# Mutating an antibody against a Nocardia DUF222 protein

The target was a DUF222 domain-containing protein from Nocardia: MALDITAELITSDITPEYARYFPTNQGGHWLLSWLPEIPLTREQAINGMVLDETLSDPHLTDTATAMELAAHRARTLGTTLAAVVIRLSIRILEREAPEPPTPIPPPMTPSQPPEPIPTP

The starting antibody Fv, with heavy (HC) and light (LC) chains each numbered sequentially: VH: QVQLQESGPGLVKPSETLSLTCTVSGFSVSRSALSWIRQPPGKGLEWIGYINYRGRTKFHSPLKSRVTISVDTSKNQFSLKLSSVTAADTAVYYCAKQRGNVKKKPAPSYGFAYWGQGTLVTVSS VL: DIQMTQSPSSLSASVGDRVTITCRASENVFIDLAWYQQKQGKAPKLLLYAFDLSEDGVPSRFSGSGSGTDYTLTISSLQPEDFATYFCQHSKSYPWTFGQGTKLEIK

Predicted complex (target, then binder):
């Protein structure tokens, strides 16, 4: 899981989903690309992006602990994990292949292969 | 650099099958979502359908029963077949790719950023 | 399917003019909207995506605005190379559909 978080935009290294900040006369709100009808706080937008990355990675969806945390994140968005799964599963099926892992620079001398993936 | 190029016959007889191929470079069809879009002369754009790396397809509903989209990963190509054509199917046909998988992250990936040059297919007796 | 309606269908303008083109969706597309420019005999070119984000190489005179169902493309100072047909397109869900186009002509 690797989010790039700025004042106006949150993007992912592994999925095409994003969150954007929209200022208003009353201080603004965030919108998620996959749940755009709900205006969110910054923390909720981050939680929604983490939830998307979690459900997009089959290694993370294989554990009960990961699914319980995902259910908690869904509640912070005012929804249920079941509703999120329905919504995201359609989007996940329609995406292009995930971005390949960032190449690890070659070592200057013979060594063990580096860890392949930064944690998203 | 990303390139797409349409090829196929420019003339098709009514009731026959229109068949086009898109040859791509700069990315792999085995990792992509690719669309066919057409434009009748002097008119607007009509999305026909797409296929992605999982083989999932979606089609414009009025065309769904006549459209097949497929991929050939060994040739880095994808194809359109439109059966039972009429004069209403005369158009310039484009293949197109959305922004993702060829841009440096992070970026929103939607919108058709890459288009072929288009090929005119005329349906005429 | 979501229908996209552009207004006007054509317009005439002079070099240096400020031009606006509107796009209305039949349901909320939120921020999932793109704008394209198409010159005669050529494929469309992506200008803006996510309603107001610029594709690389697009001049700053092109800007987007809007929300929900109503979106606007603005060209702040029209140049000779901007005479073309412009299309909006939603990307909220498949099928992705296009507006019927707006032809921008030299007055």
């Amino acid at each position: 899981m690797a989010l790039d978080i700025t004042a106006e935009l949150i993007t992912s290294d592994i999925t095409p989903e994003y969150a954007r900040y929209f200022p208003t006369n009353q201080g603004g709100h965030w919108l998620l690309s996959w749940l755009p009808e709900i205006p969110l706080t910054r923390e909720q937008a981050i939680n929604g992006m983490v939830l998307d990355e979690t459900l997009s990675d089959p290694h993370l969806t294989d554990t009960a602990t990961a699914m319980e945390l995902a259910a908690h994140r869904a509640r912070t968005l005012g929804t249920t994990l079941a509703a999120v799964v329905i919504r995201l599963s359609i989007r996940i099926l329609e995406r292009e292949a995930p971005e390949p892992p960032t190449p690890i620079p070659p070592p200057m001398t013979p060594s063990q292969p580096p860890e392949p993936i930064p944690t998203p | 650099q990303v390139q797409l190029q349409e090829s196929g016959p420019g003339l098709v007889k009514p009731s026959e099958t229109l068949s086009l191929t898109c040859t791509v470079s700069g990315f792999s069809v085995s990792r992509s979502a690719l669309s066919w879009i057409r434009q009748p002369p002097g008119k607007g754009l009509e999305w026909i359908g797409y296929i992605n790396y999982r083989g999932r397809t979606k089609f414009h509903s009025p065309l769904k029963s006549r459209v097949t989209i497929s991929v050939d990963t060994s040739k880095n190509q994808f194809s359109l077949k439109l059966s039972s054509v009429t004069a209403a199917d005369t158009a310039v046909y484009y293949c197109a790719k959305q922004r993702g998988n060829v841009k440096k992250k992070p970026a929103p990936s939607y919108g058709f950023a890459y288009w072929g040059q288009g090929t005119l297919v005329t349906v005429s007796s | 399917d979501i229908q996209m309606t552009q207004s006007p269908s054509s317009l005439s303008a002079s070099v240096g003019d400020r031009v606006t083109i509107t796009c209305r969706a039949s349901e909320n597309v939120f921020i999932d909207l793109a704008w394209y420019q198409q010159k005669q005999g050529k494929a469309p070119k992506l200008l803006l995506y996510a309603f107001d984000l610029s594709e690389d190489g697009v001049p700053s005179r092109f800007s987007g605005s809007g929300s929900g169902t109503d979106y606007t493309l603005t060209i702040s100072s029209l140049q000779p190379e901007d005479f073309a047909t412009y299309f909006c397109q939603h990307s909220k869900s498949y099928p992705w559909t296009f507006g019927q186009g707006t032809k921008l002509e030299i007055k």

All structures and binding effects here were predicted by computation, not measured.

## HC CDR3 and LC CDR2

Step 1 made HC Y110N, replacing a tyrosine that only grazed target Pro16, Glu17 and Arg91. The short version: likely better binding than the start, so the mutation was kept. Asn110 lay against target Tyr18 and hydrogen-bonded to it, while LC Ala50 also reached that ring. A short polar side chain apparently fitted here better than a bulky one.

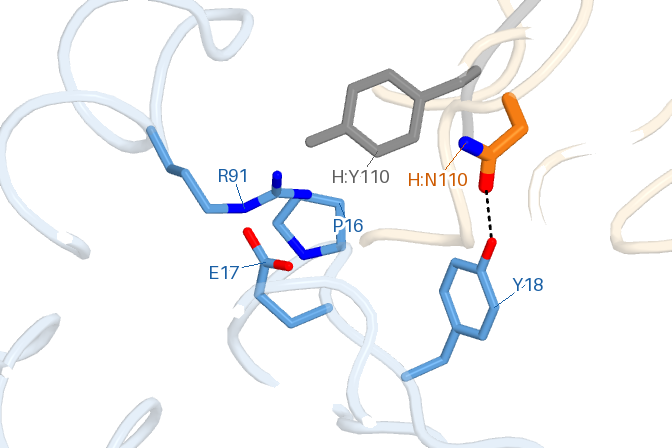
HC Y110N with target Pro16, Glu17, Tyr18 and Arg91, showing the old side chain in gray, the new in orange and target residues in blue. Each close-up shows one of several predicted models, with close polar atoms joined by dashes; the text follows the consensus of the predictions, so the two can differ.

Step 2 tried HC N110L, exchanging the asparagine bonded to target Tyr18. With leucine, the complex was predicted to be far less stable than with the best design so far, and Asn110 stayed. No reliable pose emerged. Leucine is similar in size but cannot form a side-chain hydrogen bond, which may explain the loss.

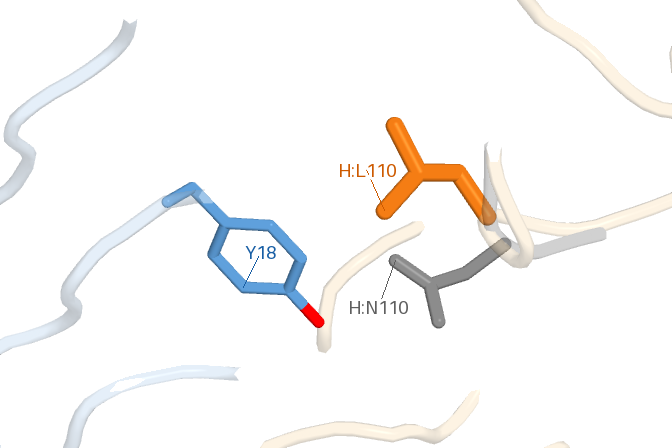
HC N110L laid onto the earlier design's pose, with target Tyr18.

Step 3, LC D52Y, replaced an aspartate that formed a salt bridge with target Arg20. With this mutation included, the binder was expected to fall far short of the best design so far, and it was dropped. Tyr52 still rested on Arg20, but a neutral ring was probably a poor substitute for an opposite charge.

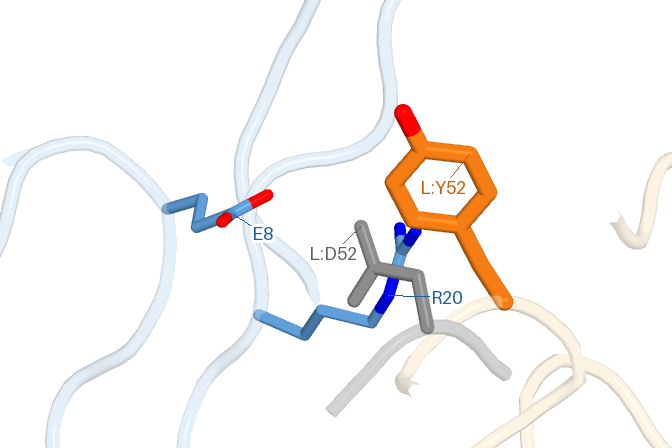
LC D52Y with target Glu8 and Arg20.

## The CDR1 loops and the tip of HC CDR3

Step 4 made HC A33N, where alanine touched target Glu96 and hydrogen-bonded to it through the backbone. Predicted binding went up, and the mutation was carried forward. Asn33 preserved those contacts and added a hydrogen bond to the backbone of target Glu94. HC Lys58 gained a salt bridge to Glu94, though HC Arg54 and Arg56 lost some packing. A small polar residue seemed to suit this acidic stretch.

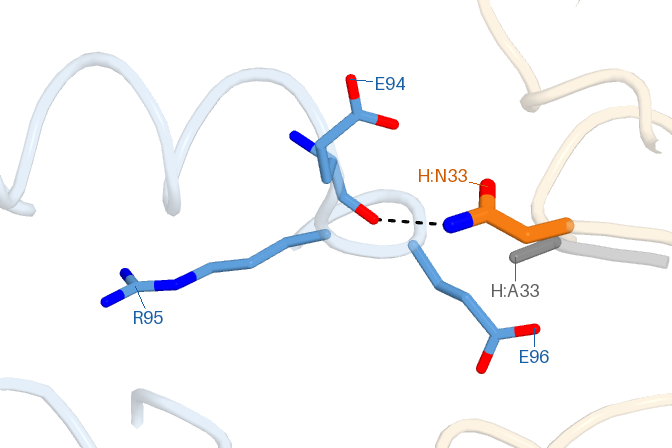
HC A33N with target Glu94, Arg95 and Glu96.

Step 5 brought HC K104N, at a lysine that brushed target Glu99. The computed outcome was a steep decline in binding, so the lysine remained. The variant could not be placed reliably on the target, and so faint an original contact did not explain the drop.

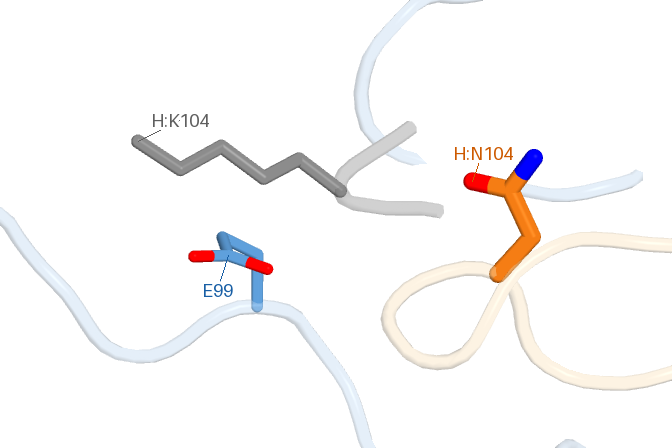
HC K104N laid onto the earlier design's pose, with target Glu99.

Step 6 combined HC A107G + LC I31M + LC F51I. HC Ala107 skimmed target Pro16, LC Ile31 lay against target Tyr18, Arg20, Phe22 and Ser33, and LC Phe51 met Phe22. The variant's predicted affinity rose above that of the best design so far, and all three were kept.

Gly107 and Ile51 retained their predecessors' contacts, while Met31 additionally reached target Leu31 and Leu32. Long, flexible methionine may have covered this largely nonpolar patch better, but no mutation was tested alone, so the credit belonged to the set.

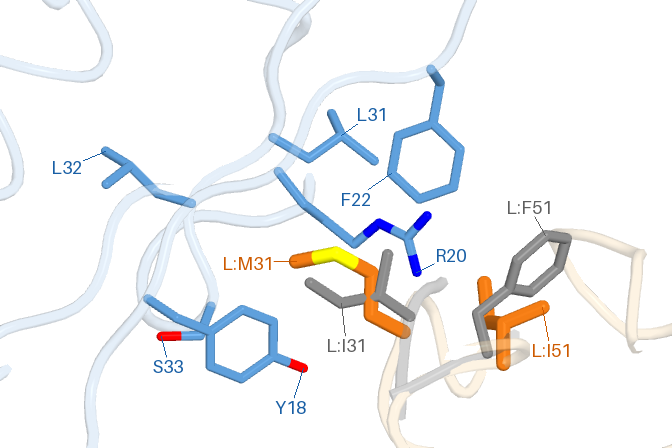
LC I31M + LC F51I with target Tyr18, Arg20, Phe22, Leu31, Leu32 and Ser33.

Step 7 tried HC N101F, at an asparagine that by then had no consistent target contact. In short, the prediction was little or no change, and the mutation was not kept. Phe101 settled along target Asp13 through Pro16, but HC Pro106 lost Asp13, Ile14 and Thr15. The ring may simply have traded one set of contacts for another.

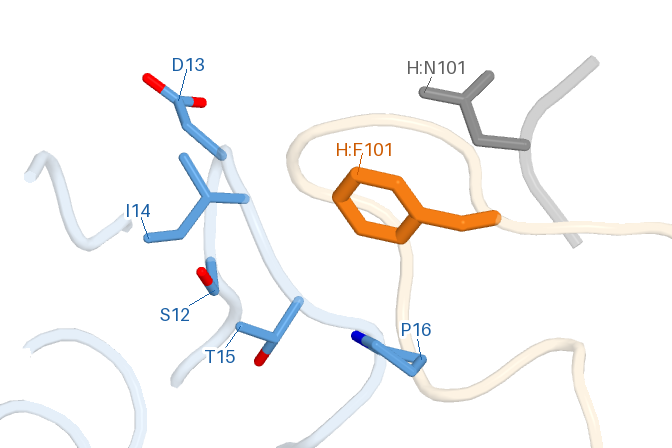
HC N101F with target Ser12, Asp13, Ile14, Thr15 and Pro16.

Step 8 repeated HC K104N in the updated design, where the lysine still only brushed target Glu99. The modelled complex was about as stable as before, and Lys104 was retained. Asn104 also grazed Glu99, which HC Lys103 now contacted. The contrast with step 5 suggested that the effect depended on the surrounding sequence.

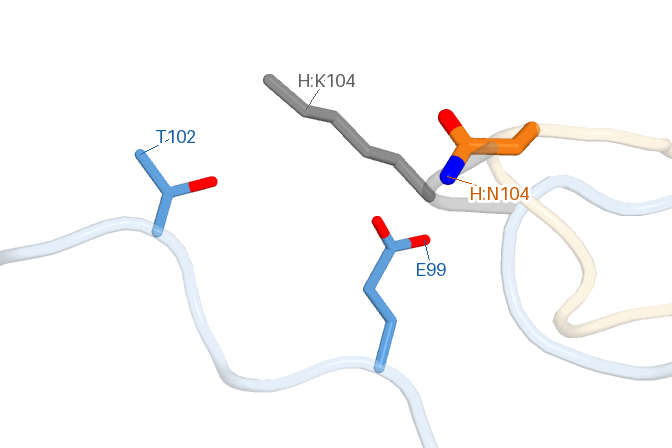
HC K104N with target Glu99 and Thr102.

## Around target Pro16, Tyr18 and Arg20

Step 9, LC L53E, replaced a leucine resting against target Arg20. Carrying it, the binder was predicted to trail the best design so far by a wide margin, so leucine stayed. There was no dependable pose to inspect. Glutamate can pair with arginine, but LC Asp52 already did so, and a neighboring acid may have added repulsion while sacrificing nonpolar contact.

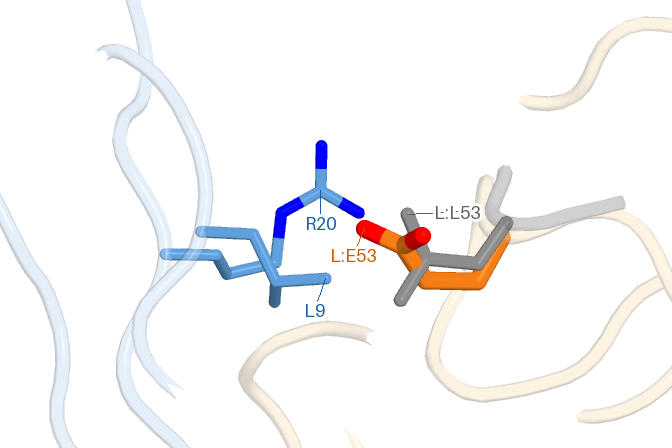
LC L53E laid onto the earlier design's pose, with target Leu9 and Arg20.

Step 10 made HC P108L, at a proline lying against target Tyr18. Computed binding went down sharply, and the mutation was discarded. Leu108 touched target Pro16 as well as Tyr18, but the antibody shifted, and HC Arg31 lost its hydrogen bonds to the backbone of target Ala97 and Pro98. Proline's rigidity probably helped hold the loop in a shape compatible with those contacts.

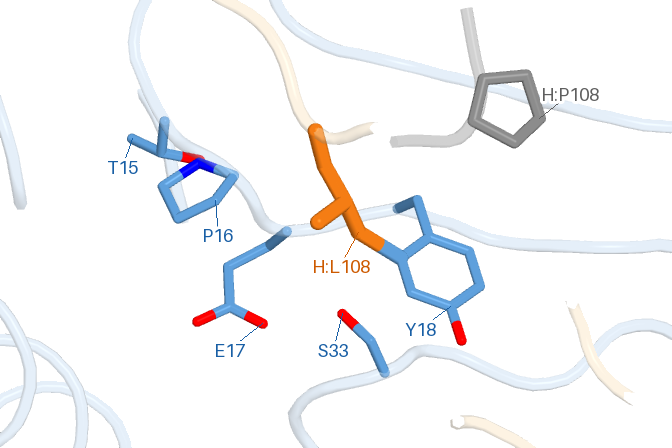
HC P108L with target Thr15, Pro16, Glu17, Tyr18 and Ser33, the old binder laid onto the new pose.

Step 11 introduced HC S109K, where serine lightly touched target Pro16. The predicted outcome was essentially unchanged binding, and serine stayed. Lys109 made fuller contact with Pro16, while HC Pro106 lost target Asp13 through Thr15, so gains and losses may have cancelled.

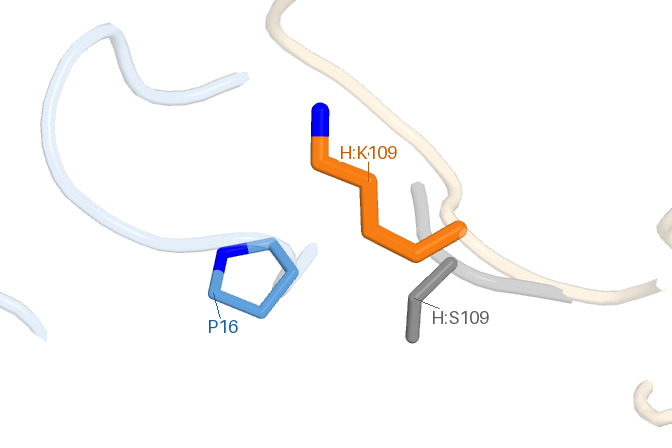
HC S109K with target Pro16.

## HC CDR2 and the other binding loops

Step 12 tried HC R54F, at an arginine in marginal contact with target Leu93. The variant's modelled affinity stayed about level with the best design so far, and it was not adopted. Phe54 touched Leu93 just as lightly, suggesting that the ring found little nonpolar surface to cover.

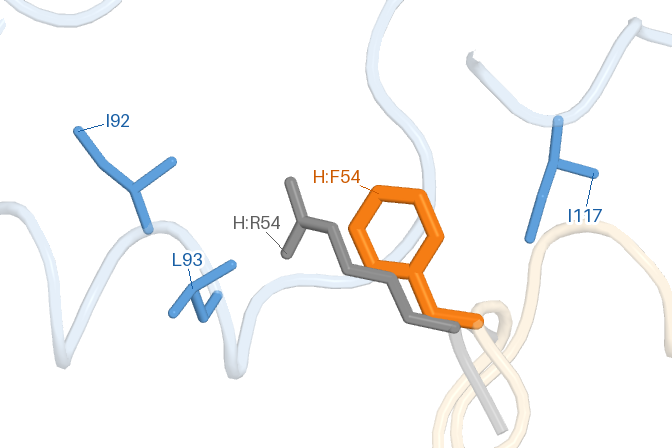
HC R54F with target Ile92, Leu93 and Ile117.

Step 13, HC R54I, replaced the same arginine beside target Leu93. The short version: no real change in predicted binding, so arginine remained. Ile54 made no lasting target contact. Charged, aromatic and branched residues all fared alike, implying that this position contributed little.

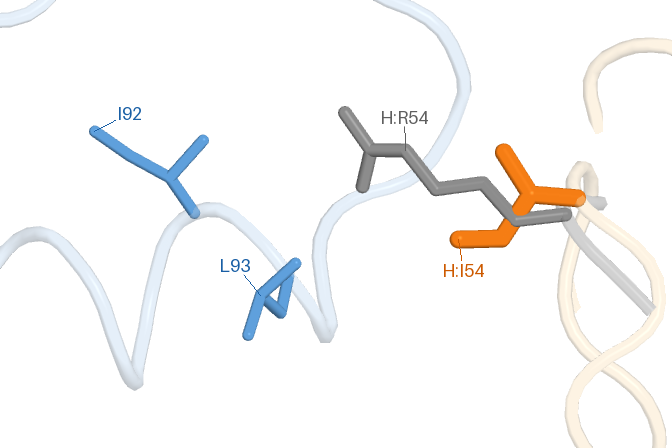
HC R54I with target Ile92 and Leu93.

Step 14 made LC F30E, removing a ring that covered target Pro36 and Glu37. The complex was expected to be much less stable, and the mutation was rejected. Glu30 kept only Pro36, the pose shifted, and HC Pro106 lost target Asp13 through Thr15. Lost aromatic packing and repulsion from Glu37 were both plausible causes.

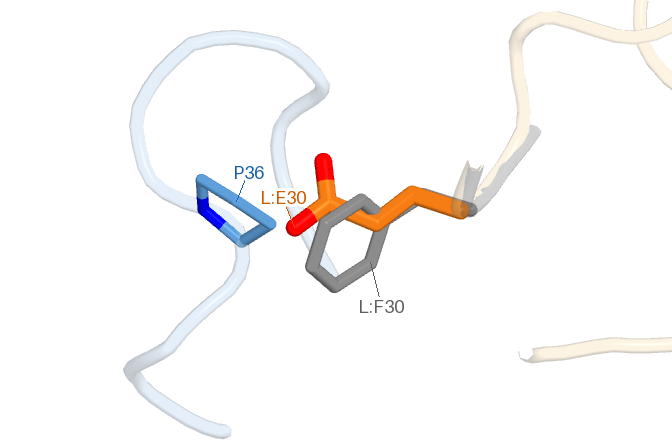
LC F30E with target Pro36, the old binder laid onto the new pose.

Step 15 combined HC Y53F + HC P108G + LC Y94N. HC Tyr53 lay along target Arg95, Glu96 and Ala97, HC Pro108 met target Tyr18, and LC Tyr94 grazed target Glu94. With these included, the binder was predicted to do far worse than the best design so far, and none was kept.

In the shifted pose, Gly108 hydrogen-bonded to the target backbone at Thr15, and LC Asn94 did so at Glu94 and Arg95. However, Phe53 had no stable contact, and HC Arg31 lost target Ala97 and Pro98. The resemblance to step 10 pointed to the missing proline, though the three effects could not be separated.

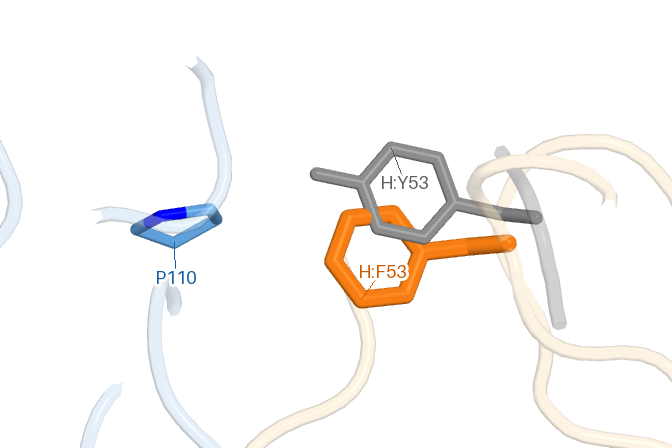
HC Y53F with target Pro110, the old binder laid onto the new pose.

Step 16 tried HC N33S, at the asparagine hydrogen-bonded to target Glu94 and Glu96. Predicted binding stayed about the same, and Asn33 was retained. Ser33 kept only the bond from its own backbone to Glu96. The bond to Glu94 therefore looked dispensable, and probably did not alone explain step 4.

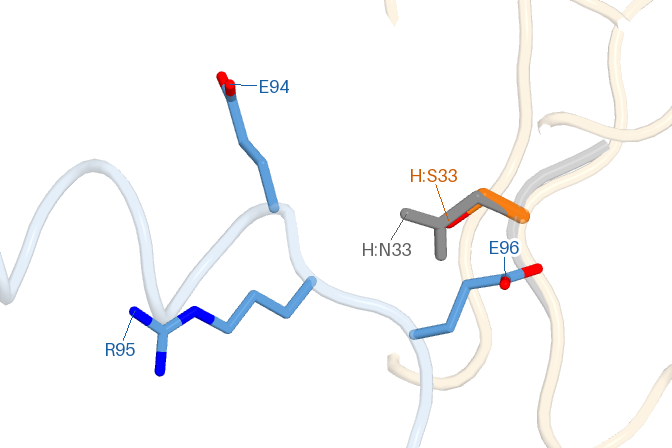
HC N33S with target Glu94, Arg95 and Glu96, the old binder laid onto the new pose.

Step 17 brought HC K105V + HC S109A + LC F30M. HC Lys105 and Ser109 skimmed target Asp13 and Pro16 respectively, while LC Phe30 covered target Pro36 and Glu37. The computed outcome was a large decline in binding, and the set was dropped.

The antibody took a different pose, with Val105 on target Pro16, Ala109 on target Leu9 and Tyr18, and Met30 on Pro36 alone. Losing the phenylalanine may have mattered, as in step 14, but its share was not isolated.

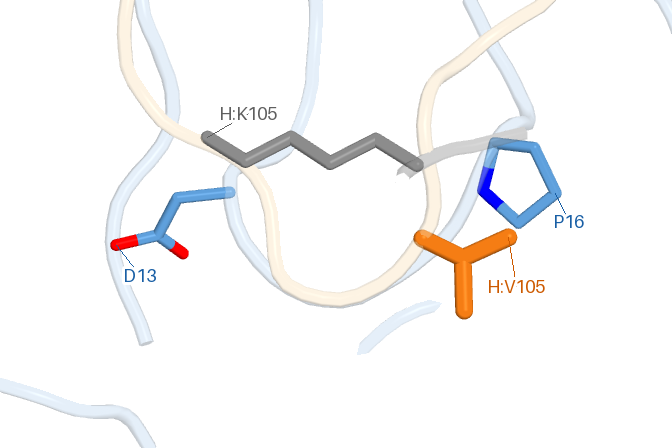
HC K105V with target Asp13 and Pro16.

## The whole interface

The best design overall came from step 6 and carried HC A33N + HC A107G + HC Y110N + LC I31M + LC F51I. It was predicted to bind far better than the start, with a confidently modelled interface.

Its sequence was: VH: QVQLQESGPGLVKPSETLSLTCTVSGFSVSRSNLSWIRQPPGKGLEWIGYINYRGRTKFHSPLKSRVTISVDTSKNQFSLKLSSVTAADTAVYYCAKQRGNVKKKPGPSNGFAYWGQGTLVTVSS VL: DIQMTQSPSSLSASVGDRVTITCRASENVFMDLAWYQQKQGKAPKLLLYAIDLSEDGVPSRFSGSGSGTDYTLTISSLQPEDFATYFCQHSKSYPWTFGQGTKLEIK

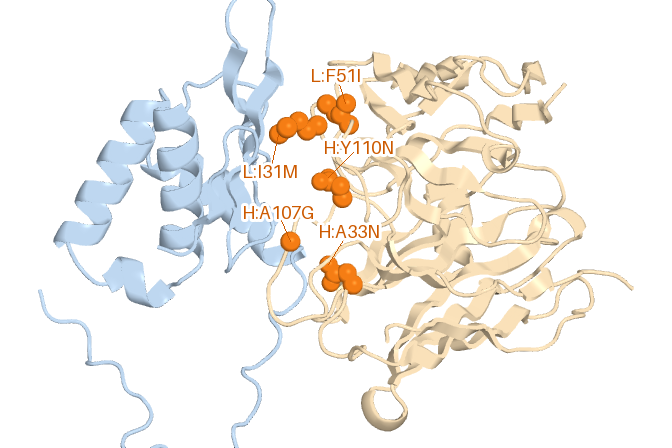
The whole final complex, with the target in pale blue, the binder in pale orange and side chains that differ from the start as orange spheres.

Around target Tyr18, Arg20 and Phe22, the predictions favored a short hydrogen-bonding asparagine at HC 110, proline at HC 108, an acid at LC 52 and nonpolar leucine at LC 53. LC Met31, LC Ile51 and HC Gly107 were favored as a group. On the flanks, aromatic LC Phe30 suited target Pro36 and Glu37, and HC Pro106 lay along target Asp13 through Pro16.

Along the acidic target stretch from Glu94 to Pro100, the predictions favored a small polar residue, asparagine or serine, at HC 33. HC Arg31, Arg56 and Lys97 supplied salt bridges there, supported by HC Tyr50, Tyr53 and Gln98, although none of these was mutated alone.

The predictions argued against bulky or nonpolar residues at HC 110, acids at LC 30 or LC 53, and removing LC Asp52 or HC Pro108. The single substitutions tried at HC 54, 101 and 109 offered no clear gain, and new local contacts did not pay when established ones were lost in a shifted pose.